# Reading antibody mutations at an antitoxin surface

A lone histidine, set in a loop just after a tyrosine and a proline, marked the site on the antitoxin that served as the target here. Histidine is a versatile partner, with a ring that can both pack and form hydrogen bonds.

Target: MDYKERITASASVMLGKPVIRGTRVTVALLLEKLSEGVTIQELLEAYPHLAKEDILAALSYSADVISREELIES

Starting antibody Fv: VH: QVQLVQSGAEVKKPGASVKVSCKASGYTSTDNVSHWVRQAPGQGLEWMGRITMLRGNTKYAPRLQDRVTMTRDTSTSTVYMELSSLRSEDTAVYYCAREEYFGDVPESGLQYWGQGTTVTVSS VL: DVVMTQSPLSLPVTLGQPASISCKSSQSLLNRFGNTNLNWFQQRPGQSPRRLIYKASNRASGVPDRFSGSGSGTDFTLKISRVEAEDVGVYYCMQNLKAPYTFGQGTRLEIK

Co-folded model of the target and the binder:
Amino acid sequence: MDYKERITASASVMLGKPVIRGTRVTVALLLEKLSEGVTIQELLEAYPHLAKEDILAALSYSADVISREELIES
Amino acid sequence: QVQLVQSGAEVKKPGASVKVSCKASGYTSTDNVSHWVRQAPGQGLEWMGRITMLRGNTKYAPRLQDRVTMTRDTSTSTVYMELSSLRSEDTAVYYCAREEYFGDVPESGLQYWGQGTTVTVSS
Amino acid sequence: DVVMTQSPLSLPVTLGQPASISCKSSQSLLNRFGNTNLNWFQQRPGQSPRRLIYKASNRASGVPDRFSGSGSGTDFTLKISRVEAEDVGVYYCMQNLKAPYTFGQGTRLEIK
């Protein structure tokens, strides 16, 4: 999924954290809630101004970021 | 402050459609949700549905989803509710209400309300 | 659908005395974010509804401090510590945990 049209970061919005474009909902919040077992349906009920595609874009963005990181193995 | 101004009263015959507008003024963002709530004479409040400003996504009350359509125009900060196949039971005051989000915490409630639009359905 | 039940439906009160309105939901209104999705609205005669309380206990901007909300789970209360003439109207609780959003039947507050 191409997340670029749905994910943005600006210093004036949420201290520059990645957000869903046009909102103040951070990618980090969405990931945190998903990791706690909150379903996509539950997220859309809590944030009705989001679409399923916005949540998928947050996941795609995060996967891209992680795929470009180099972890130092111990 | 957000102010919501609705279109004027309508008188319709059974089987017709009505389209009510709700325009926001003052500071608004794109991460808001508009709701429609109606109130039949002497009755309580009934939620009809919602539409998001950013993407125009809708969720309708199941009792009305066959007959209700909500749209928006982001350039004018205006939302519309159209109810088709009108019946006398649809006689009500129709309110728009707006839910604004502050930060990434879910905000609950309908913070701003329009003045209401009376729709009378009579033969 | 989540059913919201208010009591009493009619509430005559003497000016300056406290008033209390109960709202019960058919299921818990606590969401996965730790918020309770219960709202209170006031509708004065001839006017649009106005939000008083959100998230069960948070007073909306511009609402006098004589209004307070409490409760959790399925049982909620709106209190007015000293009723004033301007408080006449109908009060509704509303849940916004699950669509369709649903309101209580309304409580009509009147001055004796």

Every structure and every judgment about binding below came from computation, not experiment. H: and L: denote the antibody's heavy and light chains, and residues without a prefix belong to the target. Numbering is sequential along each chain. Each mutant was built on and compared with the reference, the best design so far. The first reference was the starting Fv, which could not be placed reliably on the target.

## 1. H:D31→H, H:F102→W and H:G103→W

Combining H:D31→H in CDR-H1 with H:F102→W and H:G103→W in CDR-H3 gave a mutant that ranked lower. All three mutations added bulk, but neither design had a trustworthy pose from which to read a cause.

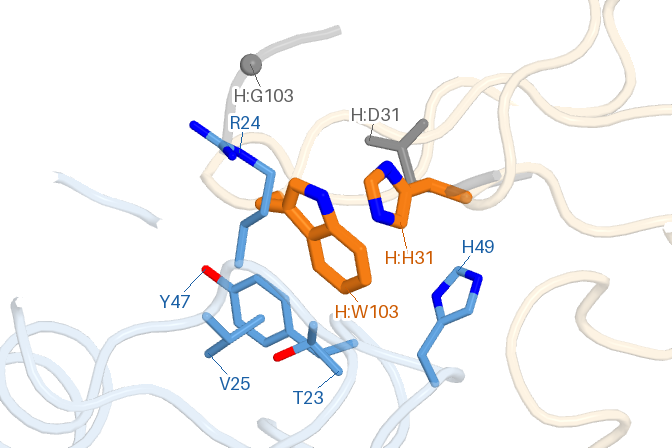
H:D31→H and H:G103→W near T23, R24, Y47 and H49, with the old binder laid onto the new pose (old side chains gray, new ones orange, target residues blue). Dashes in these pictures mark polar contacts in a single prediction; the text follows the consensus of the predictions, so the two can differ.

## 2. H:L54→F

H:L54→F, in CDR-H2, was disfavored by the calculation. A rigid ring replaced a branched aliphatic side chain, and with the binding mode still uncertain, contacts could not explain the drop.

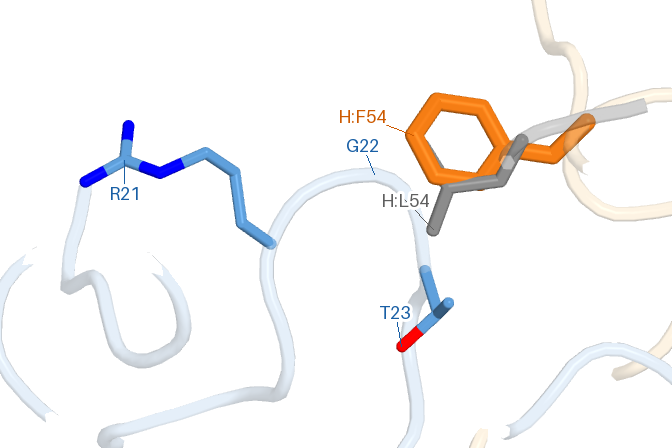
H:L54→F beside target residues R21, G22 and T23.

## 3. H:D31→Y and H:P106→L

The pair H:D31→Y and H:P106→L ranked lower. It exchanged a CDR-H1 charge for an aromatic ring and removed a proline's backbone restraint from CDR-H3. No dependable pose emerged.

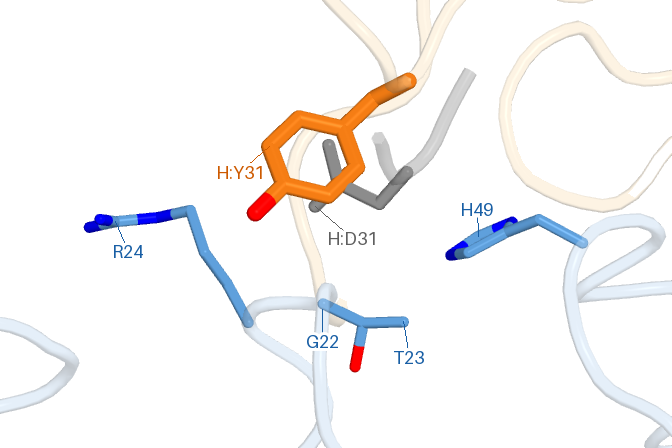
H:D31→Y with G22, T23, R24 and H49.

## 4. H:D31→Y

Alone, H:D31→Y left the ranking about unchanged and the pose unresolved. This pointed to H:P106→L, by itself or together with the tyrosine, as the liability in mutant 3, perhaps because proline helped shape CDR-H3.

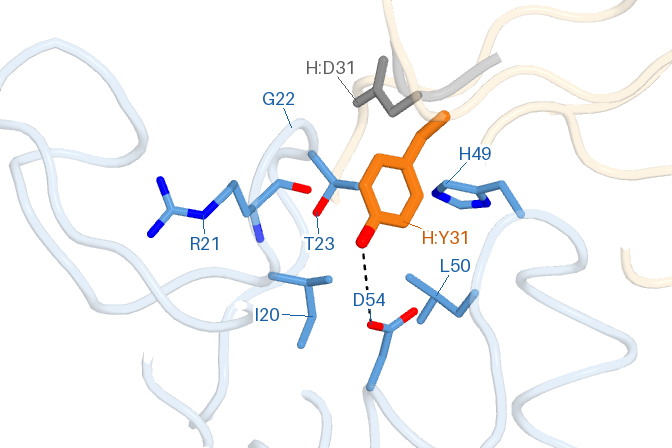
H:D31→Y near R21, G22, T23 and H49.

## 5. H:D104→E

H:D104→E ranked level with the reference. It extended an acidic CDR-H3 side chain by one methylene, which did not settle the antibody's placement.

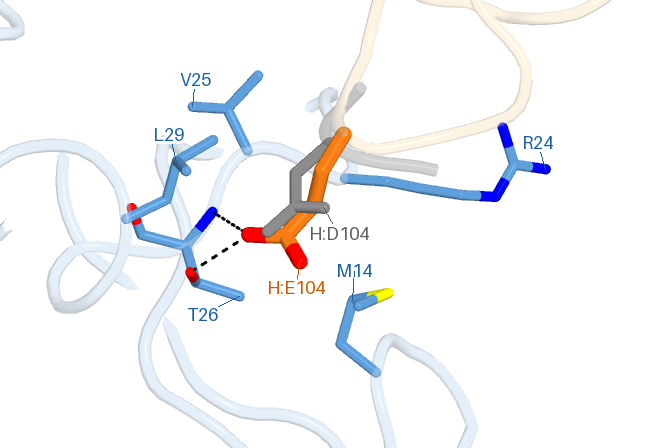
H:D104→E alongside M14, V25, T26 and L29.

## 6. L:L97→H

The calculation was indifferent to L:L97→H. A more polar side chain in CDR-L3 left the binding mode as doubtful as before.

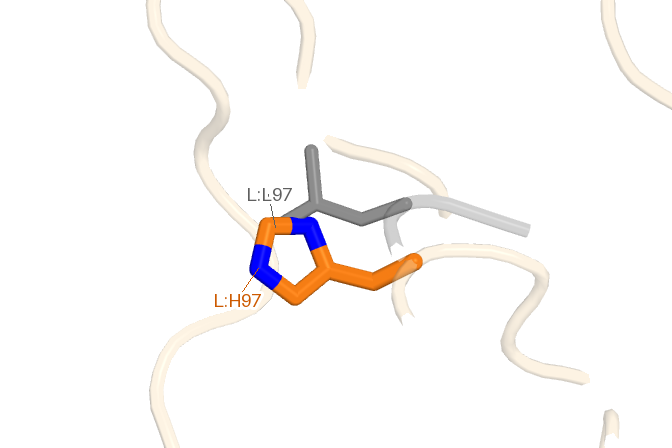
L:L97→H, with no target residue near enough to draw.

## 7. H:T30→H

H:T30→H made no clear difference. Replacing this small CDR-H1 side chain with a ring yielded no reliable complex, and the starting Fv remained the reference.

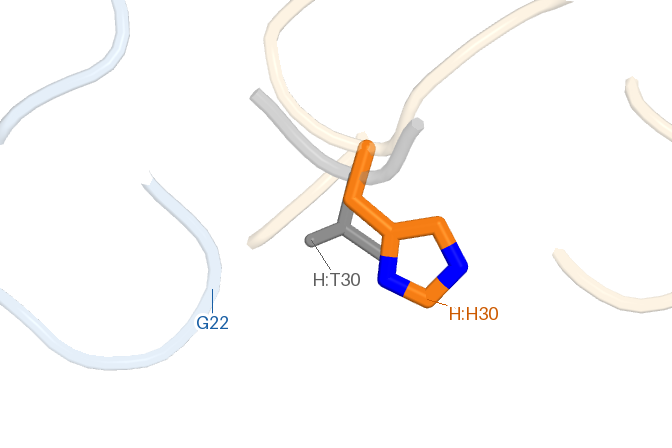
H:T30→H next to G22.

## 8. H:R55→N

H:R55→N ranked higher and became the reference. The antibody now had an interpretable pose, in which this CDR-H2 asparagine only grazed H49, L50 and A51. Such light contact did not explain the gain. A shorter, neutral side chain may have been easier to accommodate in this particular background, but there was no dependable earlier pose for comparison.

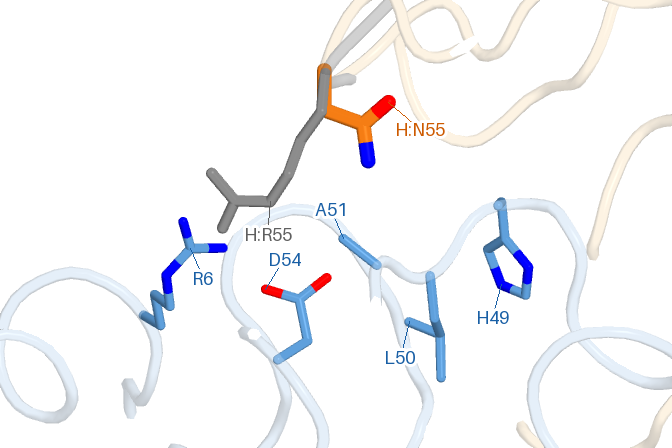
H:R55→N near R6, H49, L50, A51 and D54.

## 9. H:T52→W and H:V105→M

With H:T52→W and H:V105→M, the mutant ranked far lower. In the reference, H:T52 of CDR-H2 hydrogen-bonded to the P48 backbone and rested against H49, while H:V105 of CDR-H3 merely brushed Y47. The mutant lost its well-defined pose altogether. Tryptophan plausibly crowded the histidine loop, although the methionine could also have contributed.

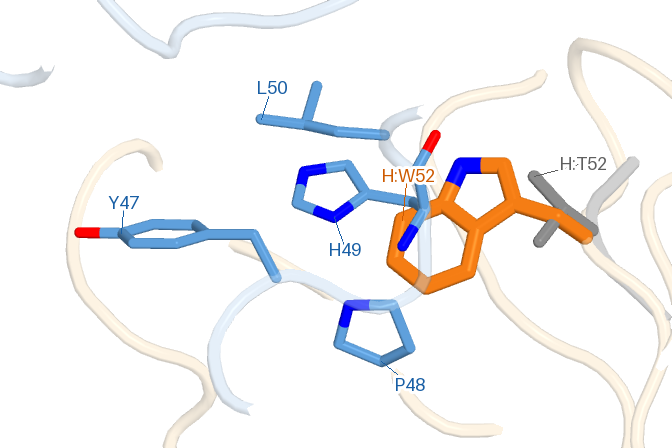
H:T52→W near Y47, P48, H49 and L50, with the mutant laid onto the earlier design's pose.

## 10. H:D31→E and H:Y101→F

Together, H:D31→E and H:Y101→F were expected to enhance affinity, and both were carried forward. H:E31 kept the aspartate's packing against T23 and H49 and its hydrogen bond to H49. It also bonded to the R24 backbone, probably through its longer reach.

In CDR-H3, H:F101 lay against P48 and H49 as tyrosine had, suggesting that the hydroxyl was dispensable. Elsewhere, H:E107 gained packing and a backbone hydrogen bond with A46, while L:F33 left V38. Neither mutation could be credited separately.

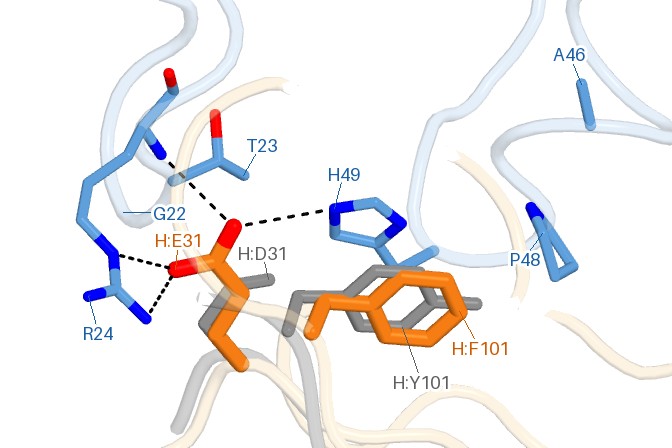
H:D31→E and H:Y101→F with T23, R24, P48 and H49.

## 11. H:D104→E

In this background, H:D104→E ranked about the same and was not kept. Both acids touched L29 and hydrogen-bonded to Y47 through their own backbone. Glutamate added packing with M14, V25 and T26, plus hydrogen bonds to the T26 side chain and backbone. Those gains may have been offset by the cost of ordering and desolvating a flexible, charged side chain.

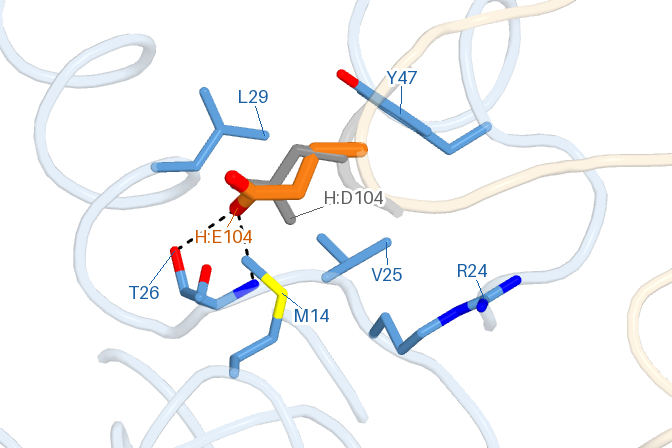
H:D104→E among M14, V25, T26, L29 and Y47.

## 12. L:F33→L

L:F33→L, in CDR-L1, had little effect on predicted affinity, so phenylalanine stayed. Leucine preserved contact with A46 and Y47 and traded K33 for V38. H:D104 gained packing with T26, whereas H:P106 lost contact with A46 and L:R32 lost its bond to the E36 backbone. Either hydrophobic side chain seemed adequate for this patch.

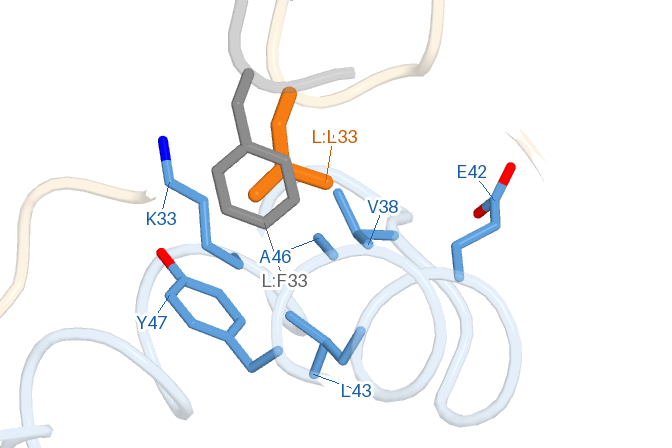
L:F33→L facing K33, V38, A46 and Y47.

## 13. H:E107→N

The calculation favored H:E107→N, making it the new reference. At this CDR-H3 position, both residues packed against A46 and formed a backbone-to-backbone hydrogen bond with it. The differences lay elsewhere: H:R50 gained a salt bridge to E45, and H:E31 lost its hydrogen bond to H49. Removing a negative charge near E45 may have eased repulsion while leaving the backbone pairing intact.

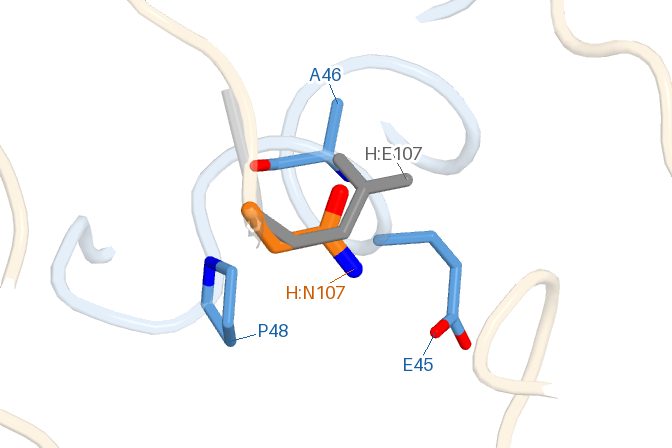
H:E107→N beside E45, A46 and P48.

## 14. H:R50→Q, H:T52→S and H:D104→E

The combination of H:R50→Q, H:T52→S and H:D104→E ranked higher and took over as the reference. In CDR-H2, H:Q50 gave up the E45 salt bridge and most of the contact with P48. H:S52 still leaned on H49 but bonded to that residue's backbone instead of P48's. H:L54 gained packing against H49, and H:N55 a hydrogen bond to its backbone.

H:E104 reproduced the contacts of the aspartate, which by now also bonded to T26. H:E31 picked up G22 but lost its salt bridge and hydrogen bond with R24, and H:F101 also lost a bond to R24. A closer fit of CDR-H2 around H49 may have outweighed these losses, though no mutation's share was isolated.

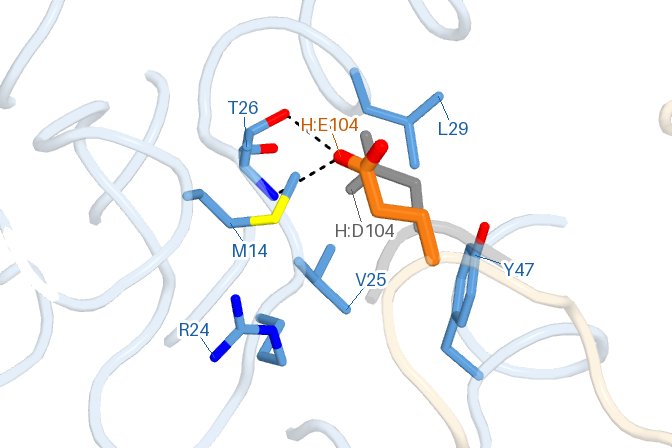
H:D104→E with R24, T26, L29 and Y47.

## 15. H:S52→K

H:S52→K was expected to reduce affinity sharply. Lysine replaced serine's bond to the H49 backbone with bonds to the P48 and L50 backbones, and packed against P48 and H49. H:E31 regained its bond to the R24 backbone and H:E104 reached M14, but H:L54 came away from G22 and H49, and H:E31 from G22. The long, charged side chain probably disturbed its neighbors' fit, even while making contacts of its own.

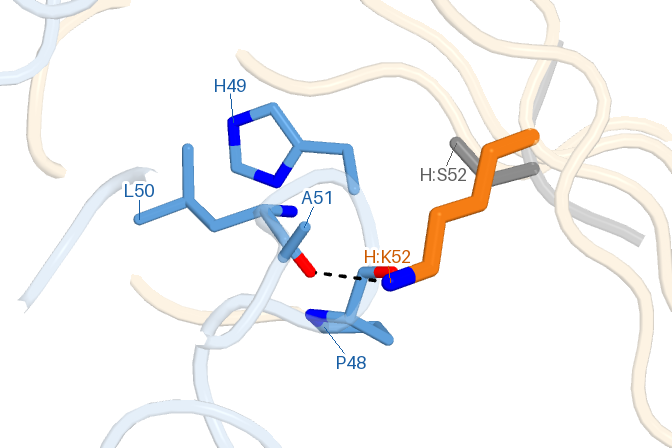
H:S52→K against P48, H49, L50 and A51.

## 16. H:E31→Q and H:E99→V

Pairing H:E31→Q with H:E99→V produced no clear shift in rank, and the reference stood. Glutamine retained G22 and T23 but not H49. In CDR-H3, H:E99 had only skimmed P48, and valine made no consistent contact. H:K59 gained a salt bridge to E45 and H:P106 met Y47, perhaps compensating for the packing lost between H:L54 and G22 and between L:R32 and E42.

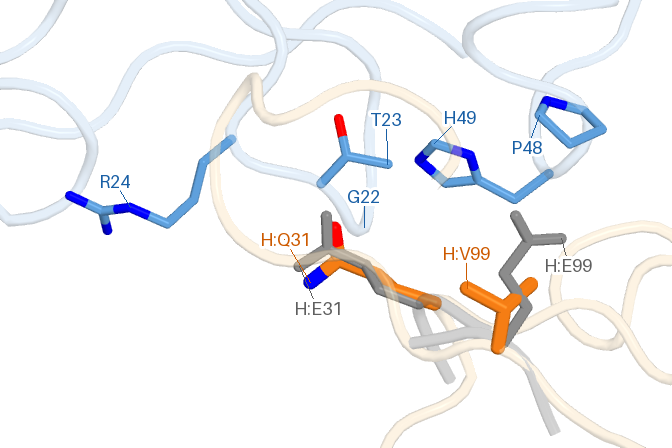
H:E31→Q and H:E99→V near G22, T23, P48 and H49.

## 17. H:N55→R

H:N55→R, which restored the starting residue, ranked on a par with the reference and was not adopted. Asparagine's bond to the H49 backbone disappeared, as did H:L54's packing there. Arginine instead lay along L50, A51 and D54, formed a salt bridge with D54 and bonded to the R21 backbone, but came close to the like charge of R6. H:N57 gained a bond to the L50 backbone. Asparagine's advantage in mutant 8 thus appeared to depend on the surrounding sequence.

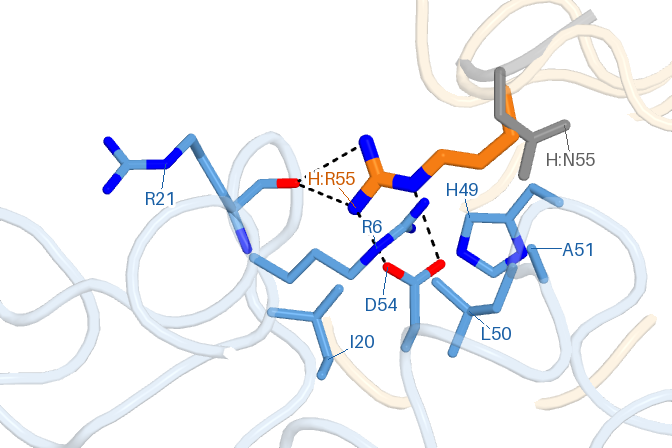
H:N55→R among R6, R21, H49, L50 and D54.

## 18. H:N55→F and H:V105→Y

H:N55→F with H:V105→Y was strongly disfavored by the calculation. Phenylalanine lost the bond to the H49 backbone and sat against R6, R21 and D54, while tyrosine, like valine, scarcely reached Y47. H:E31 and H:N57 gained hydrogen bonds to H49 and the L50 backbone respectively, but H:L54 left H49 and H:E31 left G22. A ring unable to supply the polar bonds of asparagine or arginine was a plausible cause, although tyrosine might also have altered CDR-H3.

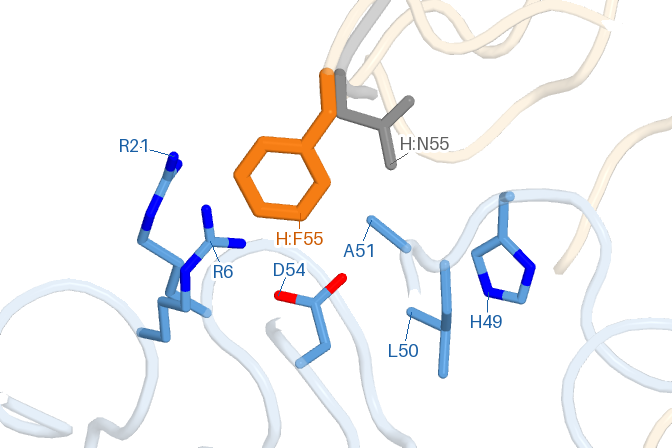
H:N55→F near R6, R21, H49 and D54.

## The resulting design

Mutant 14 was the best overall, ranking far above the start with a confidently predicted interface.

Final sequence: VH: QVQLVQSGAEVKKPGASVKVSCKASGYTSTENVSHWVRQAPGQGLEWMGQISMLNGNTKYAPRLQDRVTMTRDTSTSTVYMELSSLRSEDTAVYYCAREEFFGEVPNSGLQYWGQGTTVTVSS VL: DVVMTQSPLSLPVTLGQPASISCKSSQSLLNRFGNTNLNWFQQRPGQSPRRLIYKASNRASGVPDRFSGSGSGTDFTLKISRVEAEDVGVYYCMQNLKAPYTFGQGTRLEIK

It carried H:D31→E, H:R50→Q, H:T52→S, H:R55→N, H:Y101→F, H:D104→E and H:E107→N.

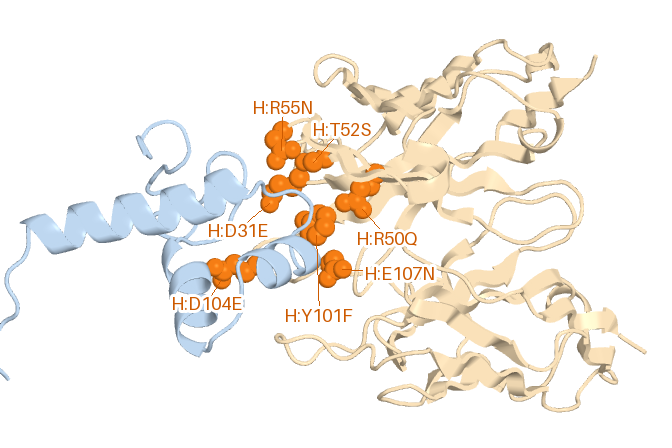
The final complex, with the target pale blue, the antibody pale orange and side chains differing from the start as orange spheres.

## What the predictions favored at this site

The predictions favored enclosing P48 and H49 with hydrophobic side chains while compact polar ones bonded to the loop's backbone. H:V33, H:L54 and H:F101 supplied the packing, and H:S52 and H:N55 the hydrogen bonds. Beside them, H:E31 covered G22, T23 and H49, although glutamine was tolerated there in a double mutant.

CDR-H3 extended the interface with an acid, H:E104, bonding to T26, and a neutral amide, H:N107, beside E45 and A46. The light chain contributed the positive H:R32, paired with E42, and a hydrophobic residue against A46 and Y47, where L:F33 and leucine ranked alike.

The clearest things to avoid were a long side chain in place of H:S52 and a negative charge in place of H:N107. Less certainly, since the evidence came from paired mutations, the calculations argued against replacing H:P106, enlarging H:V105 or putting a nonpolar ring in place of H:N55. Extra contacts alone did not ensure a higher rank, especially when they came at the expense of the fit around H49.